Reshaping a nanobody against a Leptospira oxidoreductase

An arginine on a β-strand sits at the heart of this binding site, offering a partner both its backbone and its positive charge. The target is an FAD-binding domain oxidoreductase from Leptospira, possibly just one domain of it, and the binder is a nanobody. All structures and binding outcomes here are computational estimates, and none has been measured.

Target sequence: MTKFSKRAEIKNICKKNGSVIITFVSKNGPLNFLGGQYIILNSGLKTKDGKEIKRAYSIFSSDAQQEEFQICIQPVKGGIISNHIPNLAIGSELEFSGPWGKFFENPNWPKKGKFF

Starting nanobody: EVQLQASGGGLVQAGGSLRLSCAASGRTFSRYDMAWFRQAPGKEREFVTAISSNGGNTSYTDSVKGRFTISRDNAKNTVYLEMNSLKPEDTAVYYCATALDGNLVGVHHEEVYDYWGQGTQVTVSS

The predicted pose of the binder on its target:
Amino acid sequence: MTKFSKRAEIKNICKKNGSVIITFVSKNGPLNFLGGQYIILNSGLKTKDGKEIKRAYSIFSSDAQQEEFQICIQPVKGGIISNHIPNLAIGSELEFSGPWGKFFENPNWPKKGKFF
Amino acid sequence: EVQLQASGGGLVQAGGSLRLSCAASGRTFSRYDMAWFRQAPGKEREFVTAISSNGGNTSYTDSVKGRFTISRDNAKNTVYLEMNSLKPEDTAVYYCATALDGNLVGVHHEEVYDYWGQGTQVTVSS
């Protein structure tokens, strides 16, 4: 069970070429992530059984910036979550956990498209 | 809204092989990444492997790399887990899982998976 003690506020939503880049401000101070890590975001929606719907997103922005972070969402036709989060208002707060992931740079791994 | 049914478990001797299947119903299977998790007695459920919706990307937990292969047949709405060189420590209930519009390859946290099969028992004797 992931403990959701952190909150992020939507500062900006940028829609380009079918992708949505969302900039968050961490409300609990610097996130202190490393490149290649991800967060788990509580969408605010629930399944029919009442389970909170949570999604993992790679942190899209540089780890040189720790008080804000970006995710990139690829909306899919008929997708519920990938179309819900981009339509939230600027200033909306969401709960999240992270950073997650144990990536260290490996000389044998591609620089892009790393697997967790 | 998605129903998953895992099958193919059984009793096998160490070094043996099994093939698990997970059949999906009720939704367009080809849109979903799929994963296998397992739960050994007295342990928490752990990630085993995942495959992307188009089959182009896979990930595996370290303990099964080279021994297990995930694949999918989108025409049959089925994902498979080929398990070779089985060890007693592979003994567990194996569950298939998915989520709506989530990128699941490489995500090991079970809480991001919305839909779970009932599981199929794999027992590996020495």

Residues are numbered sequentially along each chain, not by an antibody scheme. The nanobody initially engages through its third binding loop, CDR3. Its L100 and V112 make backbone hydrogen bonds to the arginine, target R55, while its D101 meets a short target helix at I80–S82 and its H109 lies against target Y38, I40 and W100. Each trial alters the best design so far, called the reference, and is compared with it.

Trial 1. The swaps are L100F and H109S. Binder L100 rests on target I80, and H109 hydrogen-bonds to target Y38. The pair is predicted to boost binding and becomes the reference. In a shifted pose, F100 keeps the backbone bond to target R55 and lies against G78 and G79, while S109 only grazes target I40. Binder D101 loses a salt bridge to target R55. The new loop packing may outweigh the losses, but neither swap is tested alone.

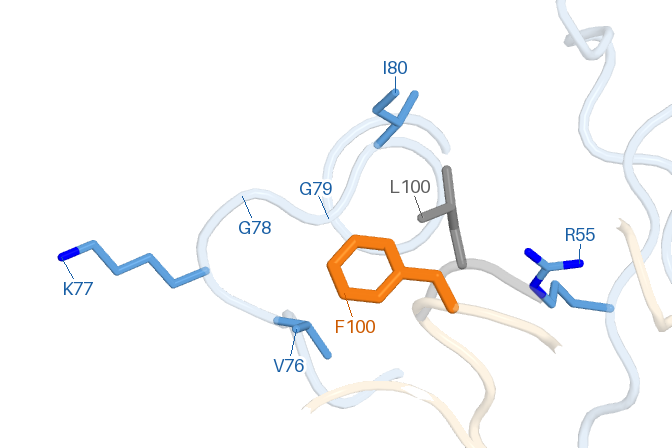
L100F near target R55, G78, G79 and I80, with the old side chain gray, the new one orange and target residues blue. The close-ups each come from a single predicted structure, whose polar contacts are dashed; a bond that most other predictions lack is treated as absent in the text.

Trial 2. E111D shortens a side chain that forms a salt bridge with target K54, and V112Y enlarges one nestled against target I40 and R55. Predicted binding is far weaker, and the variant cannot be placed reliably. Tyrosine may be too bulky for the valine's space, or aspartate too short to reach the lysine.

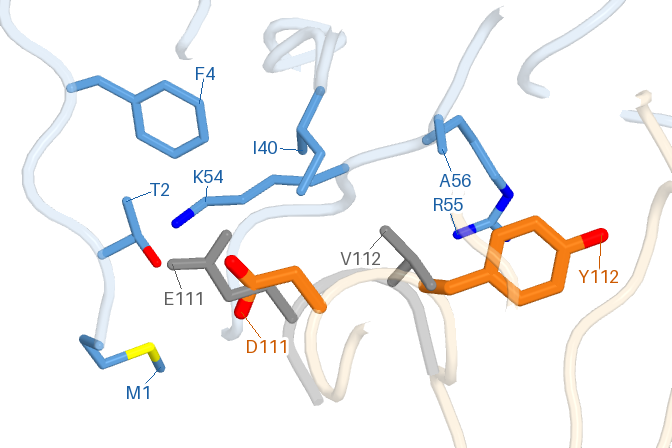
E111D and V112Y laid onto the reference pose, near target I40, K54 and R55.

Trial 3. R31H, N103R and V105S come together. Binder R31, in CDR1, hydrogen-bonds to the backbone of target K77, N103 leans on target Y57, and V105 brushes target K114. The set is predicted to diminish binding greatly. No dependable pose emerges to explain why, though an added arginine may be unwelcome near an already positive site.

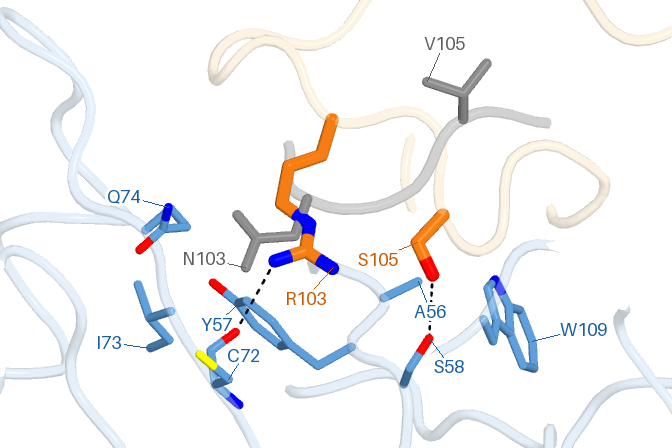
N103R and V105S near target A56, Y57, S58 and Q74.

Trial 4. This trial combines F100D, D101W, G102Y and D114T. Binder F100 covers target G78 and G79, and D101 hydrogen-bonds to the target helix. Binder G102 skims target R55, with which D114 forms a salt bridge. Predicted binding is much weaker, with no trustworthy pose. Removing both existing carboxylates plausibly costs the helix bonds and the salt bridge, although the other swaps could contribute.

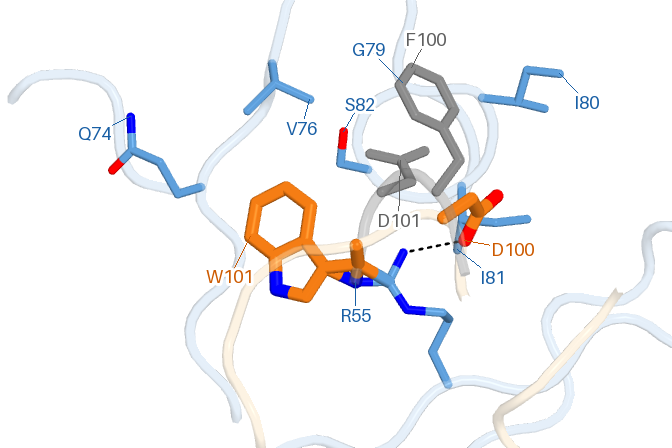
D101W and F100D near target R55, G79, I80 and S82.

Trial 5. The swaps are Y32L, S53G, S109H and Y113W. Binder Y32 and S53 have no lasting target contact, S109 grazes target I40, and Y113 makes a backbone hydrogen bond to target K51. Predicted binding is stronger, and all four enter the reference. The pose shifts, W113 keeps the backbone bond, and H109 recovers its hydrogen bond to target Y38 and its packing against Y38, I40 and W100. The restored histidine is a plausible contributor, but its share is not isolated here.

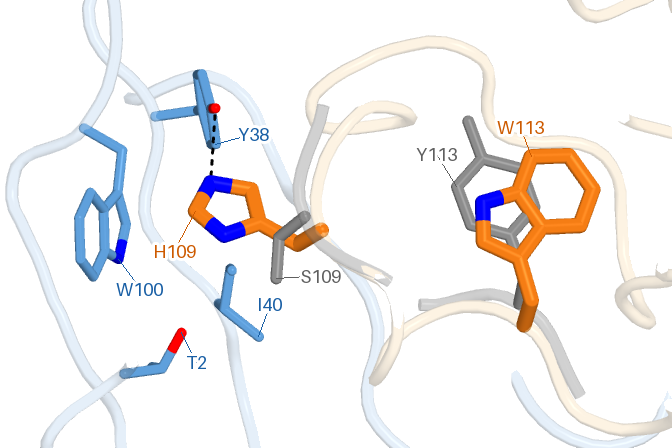
S109H and Y113W, with target Y38, I40 and W100.

Trial 6. F100L alone returns leucine to a position where phenylalanine now contacts target I53 and I80 and makes a backbone bond to R55. The swap is predicted to diminish binding sharply. Leucine only skims those residues, and as the pose moves, binder V105 leaves target Y38 and A56. Leucine apparently seats the loop less well in this background.

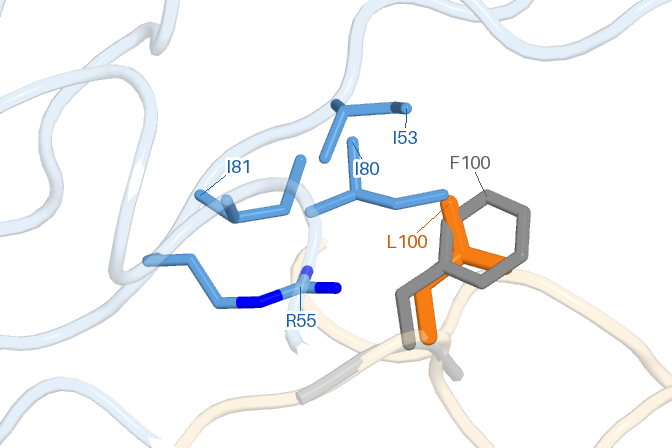
F100L among target I53, R55, I80 and I81.

Trial 7. D101M replaces the aspartate bonded to the backbone of target I80, I81 and S82, and N103Y replaces an asparagine bonded to the backbone of target A56. Predicted binding is about the same, so the reference stays. In a shifted pose, M101 merely brushes target R55, but Y103 packs against and hydrogen-bonds to target Q74, and binder F100 reaches target V76 and K77. These gains may offset the lost helix bonds.

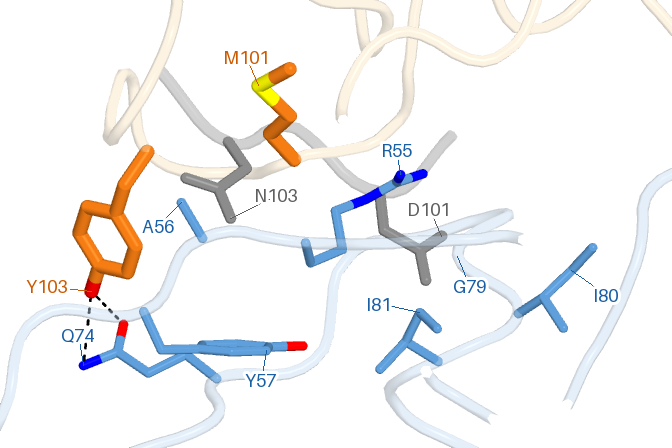
D101M and N103Y near target R55, A56, Q74 and I80.

Trial 8. A99L, N103R, D114E and Y115I are made together. Binder A99 grazes target R55, N103 bonds to target A56, D114 pairs with target R55, and Y115 rests on target T47. Predicted binding is far weaker. L99 presses on target R55, E114 retains the salt bridge, R103 bonds to the backbone of target C72, and I115 loses steady contact. The unchanged binder D101 loses its bonds to target I80 and I81, suggesting that changes elsewhere in the loop can loosen its hold on the helix.

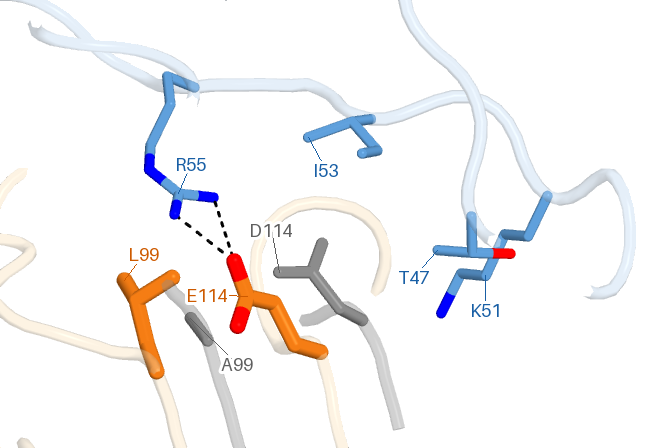
D114E and A99L near target T47, I53 and R55.

Trial 9. H109E puts an acid in place of the ring that lies against target Y38, I40 and W100. This is predicted to diminish binding greatly. Glutamate still hydrogen-bonds to Y38 and touches I40, but no longer packs against either aromatic residue. The pose shifts, and binder V105 loses target Y38 and A56. A hydrogen bond alone seems insufficient, probably because this largely nonpolar patch suits a flat ring better than a charge.

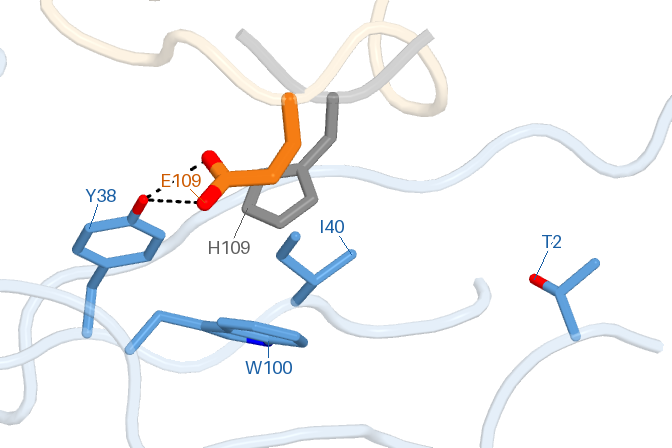
H109E beside target Y38, I40 and W100.

Trial 10. The swaps are A99D, D101W and E111H. Binder A99 lightly touches target R55, D101 holds the target helix, and E111 lies along target I40 and K54. Predicted binding is much weaker, and no reliable arrangement is found. One possible cause is that tryptophan's side chain cannot accept hydrogen bonds from the helix backbone as aspartate's does.

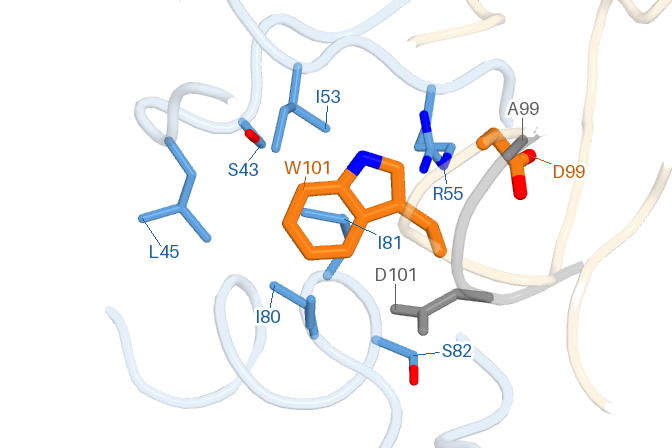
D101W and A99D laid onto the reference pose, near target R55, I80, I81 and S82.

Trial 11. A99E, D101S and D114G alter, respectively, a light contact with target R55, the bonds to the target helix and the salt bridge to R55. Together they are predicted to diminish binding severely, and the pose is uncertain. A new acid at binder position 99 apparently cannot stand in for those removed, which suggests that the placement of charge matters.

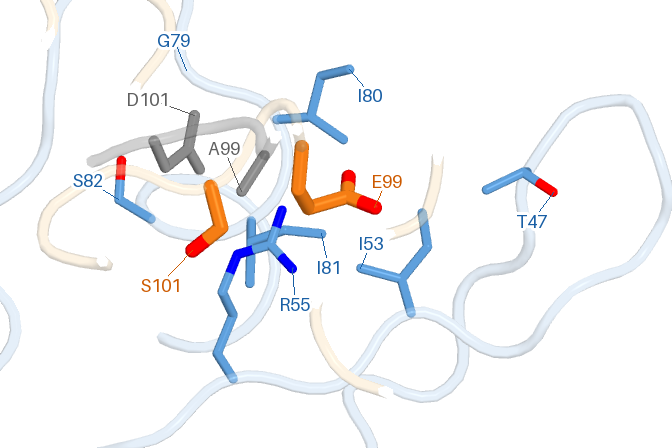
D101S and A99E superposed on the reference pose, near target R55, I80 and S82.

Trial 12. N54S, F100P and E110P are combined. Binder N54 has no steady contact, F100 packs against target I53 and I80, and E110 skims target K51. Predicted binding is stronger, and the variant becomes the reference. P100 gives up that packing yet keeps the backbone bond to target R55, while S54 and P110 make no lasting contact. Binder E1 and E111 gain hydrogen bonds to target K48 and K51, respectively. Proline restricts the backbone, so the prolines may hold CDR3 in a suitable shape. Whichever swap is responsible, position 100 need not be aromatic.

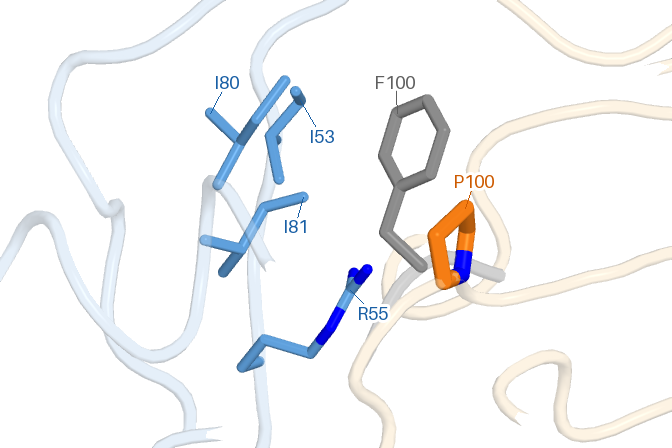
F100P among target I53, R55, I80 and I81.

Trial 13. H109D replaces the histidine that bonds to target Y38 and packs against Y38, I40 and W100. Predicted binding is weaker. Aspartate only grazes I40, and a new salt bridge from binder E111 to target K54 does not make up the difference. As with glutamate, the likely cost is trading ring packing for a charge.

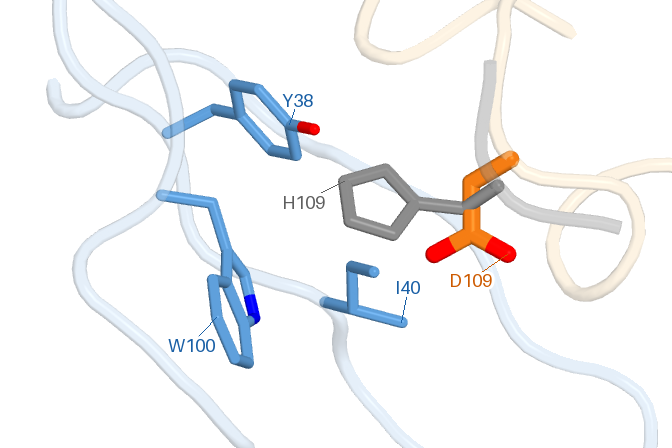
H109D beside target Y38, I40 and W100.

Trial 14. R31L removes the CDR1 arginine that hydrogen-bonds to the backbone of target K77. The swap is predicted to boost binding and joins the reference. Leucine makes only glancing contact with target V76, K77 and G78, and binder E111 loses its backbone bond to target K51. The contacts do not explain the gain, though removing a positive charge near a lysine may help.

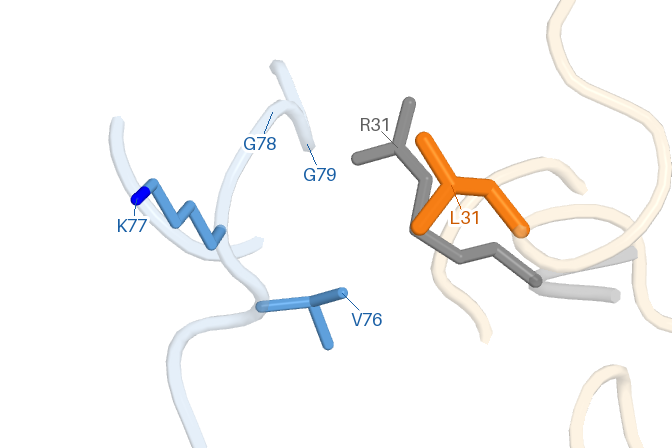
R31L beside target V76, K77, G78 and G79.

Trial 15. The swaps are P100L, H109Q and W113Y. Binder P100 and W113 make backbone bonds to target R55 and K51, and H109 occupies the target's aromatic patch. The combination is predicted to diminish binding. Both backbone bonds survive, and L100 touches target I80. Q109 keeps target Y38 and I40 but misses W100, while binder V112 stops packing against target R55. Either loss, or a more flexible loop, could be responsible.

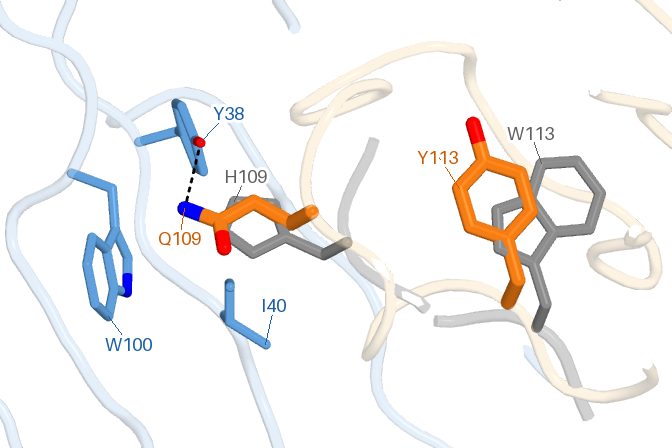
H109Q and W113Y, with target Y38, I40 and W100.

Trial 16. D101S changes the helix-binding aspartate, E111M a residue lying on target I40 and K54, and V112I one lying on target I40 and R55. Predicted binding is far weaker. M111 adds target F4 and I112 retains its packing, but S101 has no steady contact, and binder positions 100, 103 and 112 lose their hydrogen bonds to the target strand. Extra nonpolar contact seems a poor exchange for this polar network.

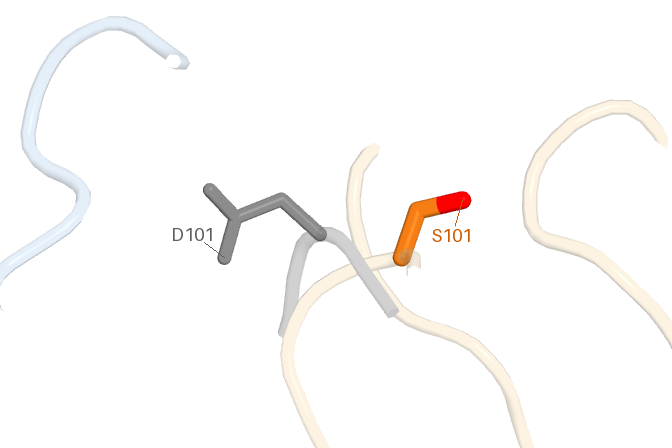
D101S, with the reference binder laid onto the new pose.

Trial 17. D101G, N103F, V112I and D114N come together. Binder D101 bonds to the target helix, N103 to target A56, and both V112 and D114 to target R55. They are predicted to diminish binding greatly. G101, F103 and N114 make only faint contacts, I112 keeps just target I40, and binder W113 loses its bond to target K51. The loss of so much polar anchoring probably explains the result, though no single swap can be blamed.

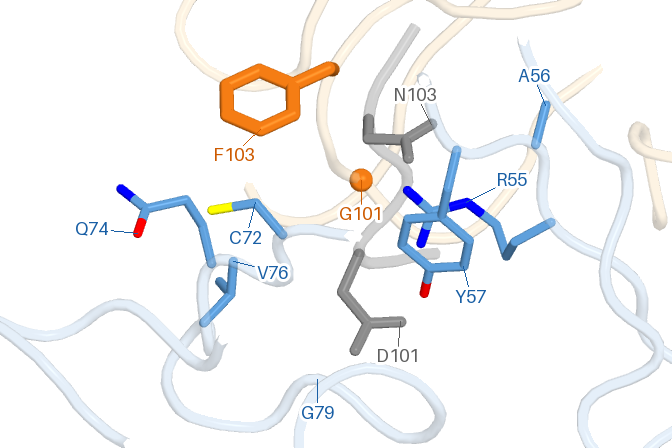
D101G and N103F near target R55, A56, Q74 and V76.

Trial 18. V105M lengthens a side chain resting on target Y38, A56 and Y57, and D114W replaces the acid that touches target I53 and pairs with R55. Predicted binding is much weaker. M105 adds target S58, and W114 reaches target I80 and I81 and bonds to the backbone of K54. However, the salt bridge is gone, the pose shifts, binder P100 loses its bond to target R55, and binder D101 leaves target V76 and G79. The larger side chains may gain their contacts by displacing the loop.

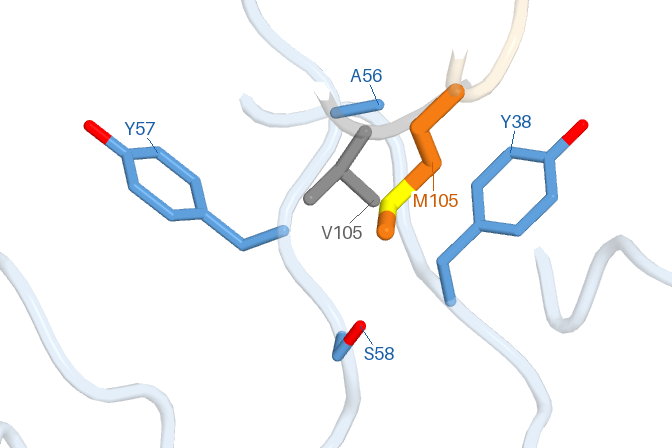
V105M against target Y38, A56, Y57 and S58.

The best design overall comes from trial 14. It carries R31L, Y32L, S53G, N54S, L100P, E110P and Y113W relative to the start. Its predicted binding is far stronger than the starting nanobody's, and its interface is modelled with confidence.

Final nanobody: EVQLQASGGGLVQAGGSLRLSCAASGRTFSLLDMAWFRQAPGKEREFVTAISGSGGNTSYTDSVKGRFTISRDNAKNTVYLEMNSLKPEDTAVYYCATAPDGNLVGVHHPEVWDYWGQGTQVTVSS

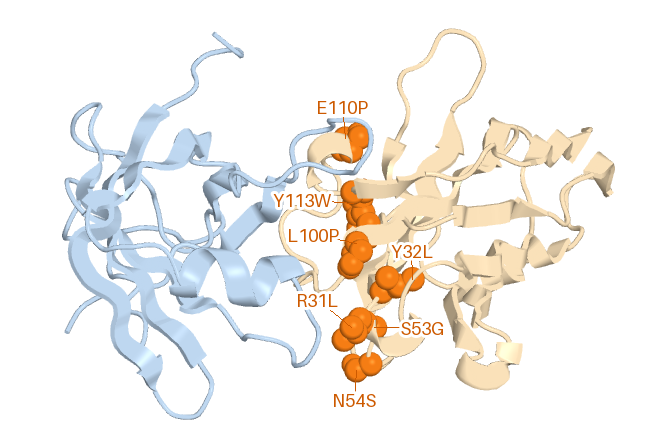
The final complex, with the target pale blue, the binder pale orange and side chains that differ from the start as orange spheres.

The predictions favor a CDR3 that follows the target strand around R55 and is anchored on either side. Binder D101 supplies a short carboxylate for the I80–S82 helix, D114 supplies another for target R55, and H109 offers a hydrogen-bonding ring to target Y38, I40 and W100. The case for histidine rests on single swaps, whereas that for the aspartates comes from combinations.

Between these anchors, the models favor compact residues: binder P100 and V112 with backbone bonds to target R55, N103 bonded to target A56, and V105 against target Y38, A56 and Y57. Phenylalanine also serves at binder position 100, where leucine fares much worse in a direct comparison. At binder position 31, leucine is preferred to arginine.

The predictions argue against an acid at binder position 109, against bulk that unseats the loop, and against giving up either aspartate. Replacing D101 breaks even only when M101 comes with Y103 and a shifted pose. On this target, added packing seldom appears to repay the loss of well-placed hydrogen bonds.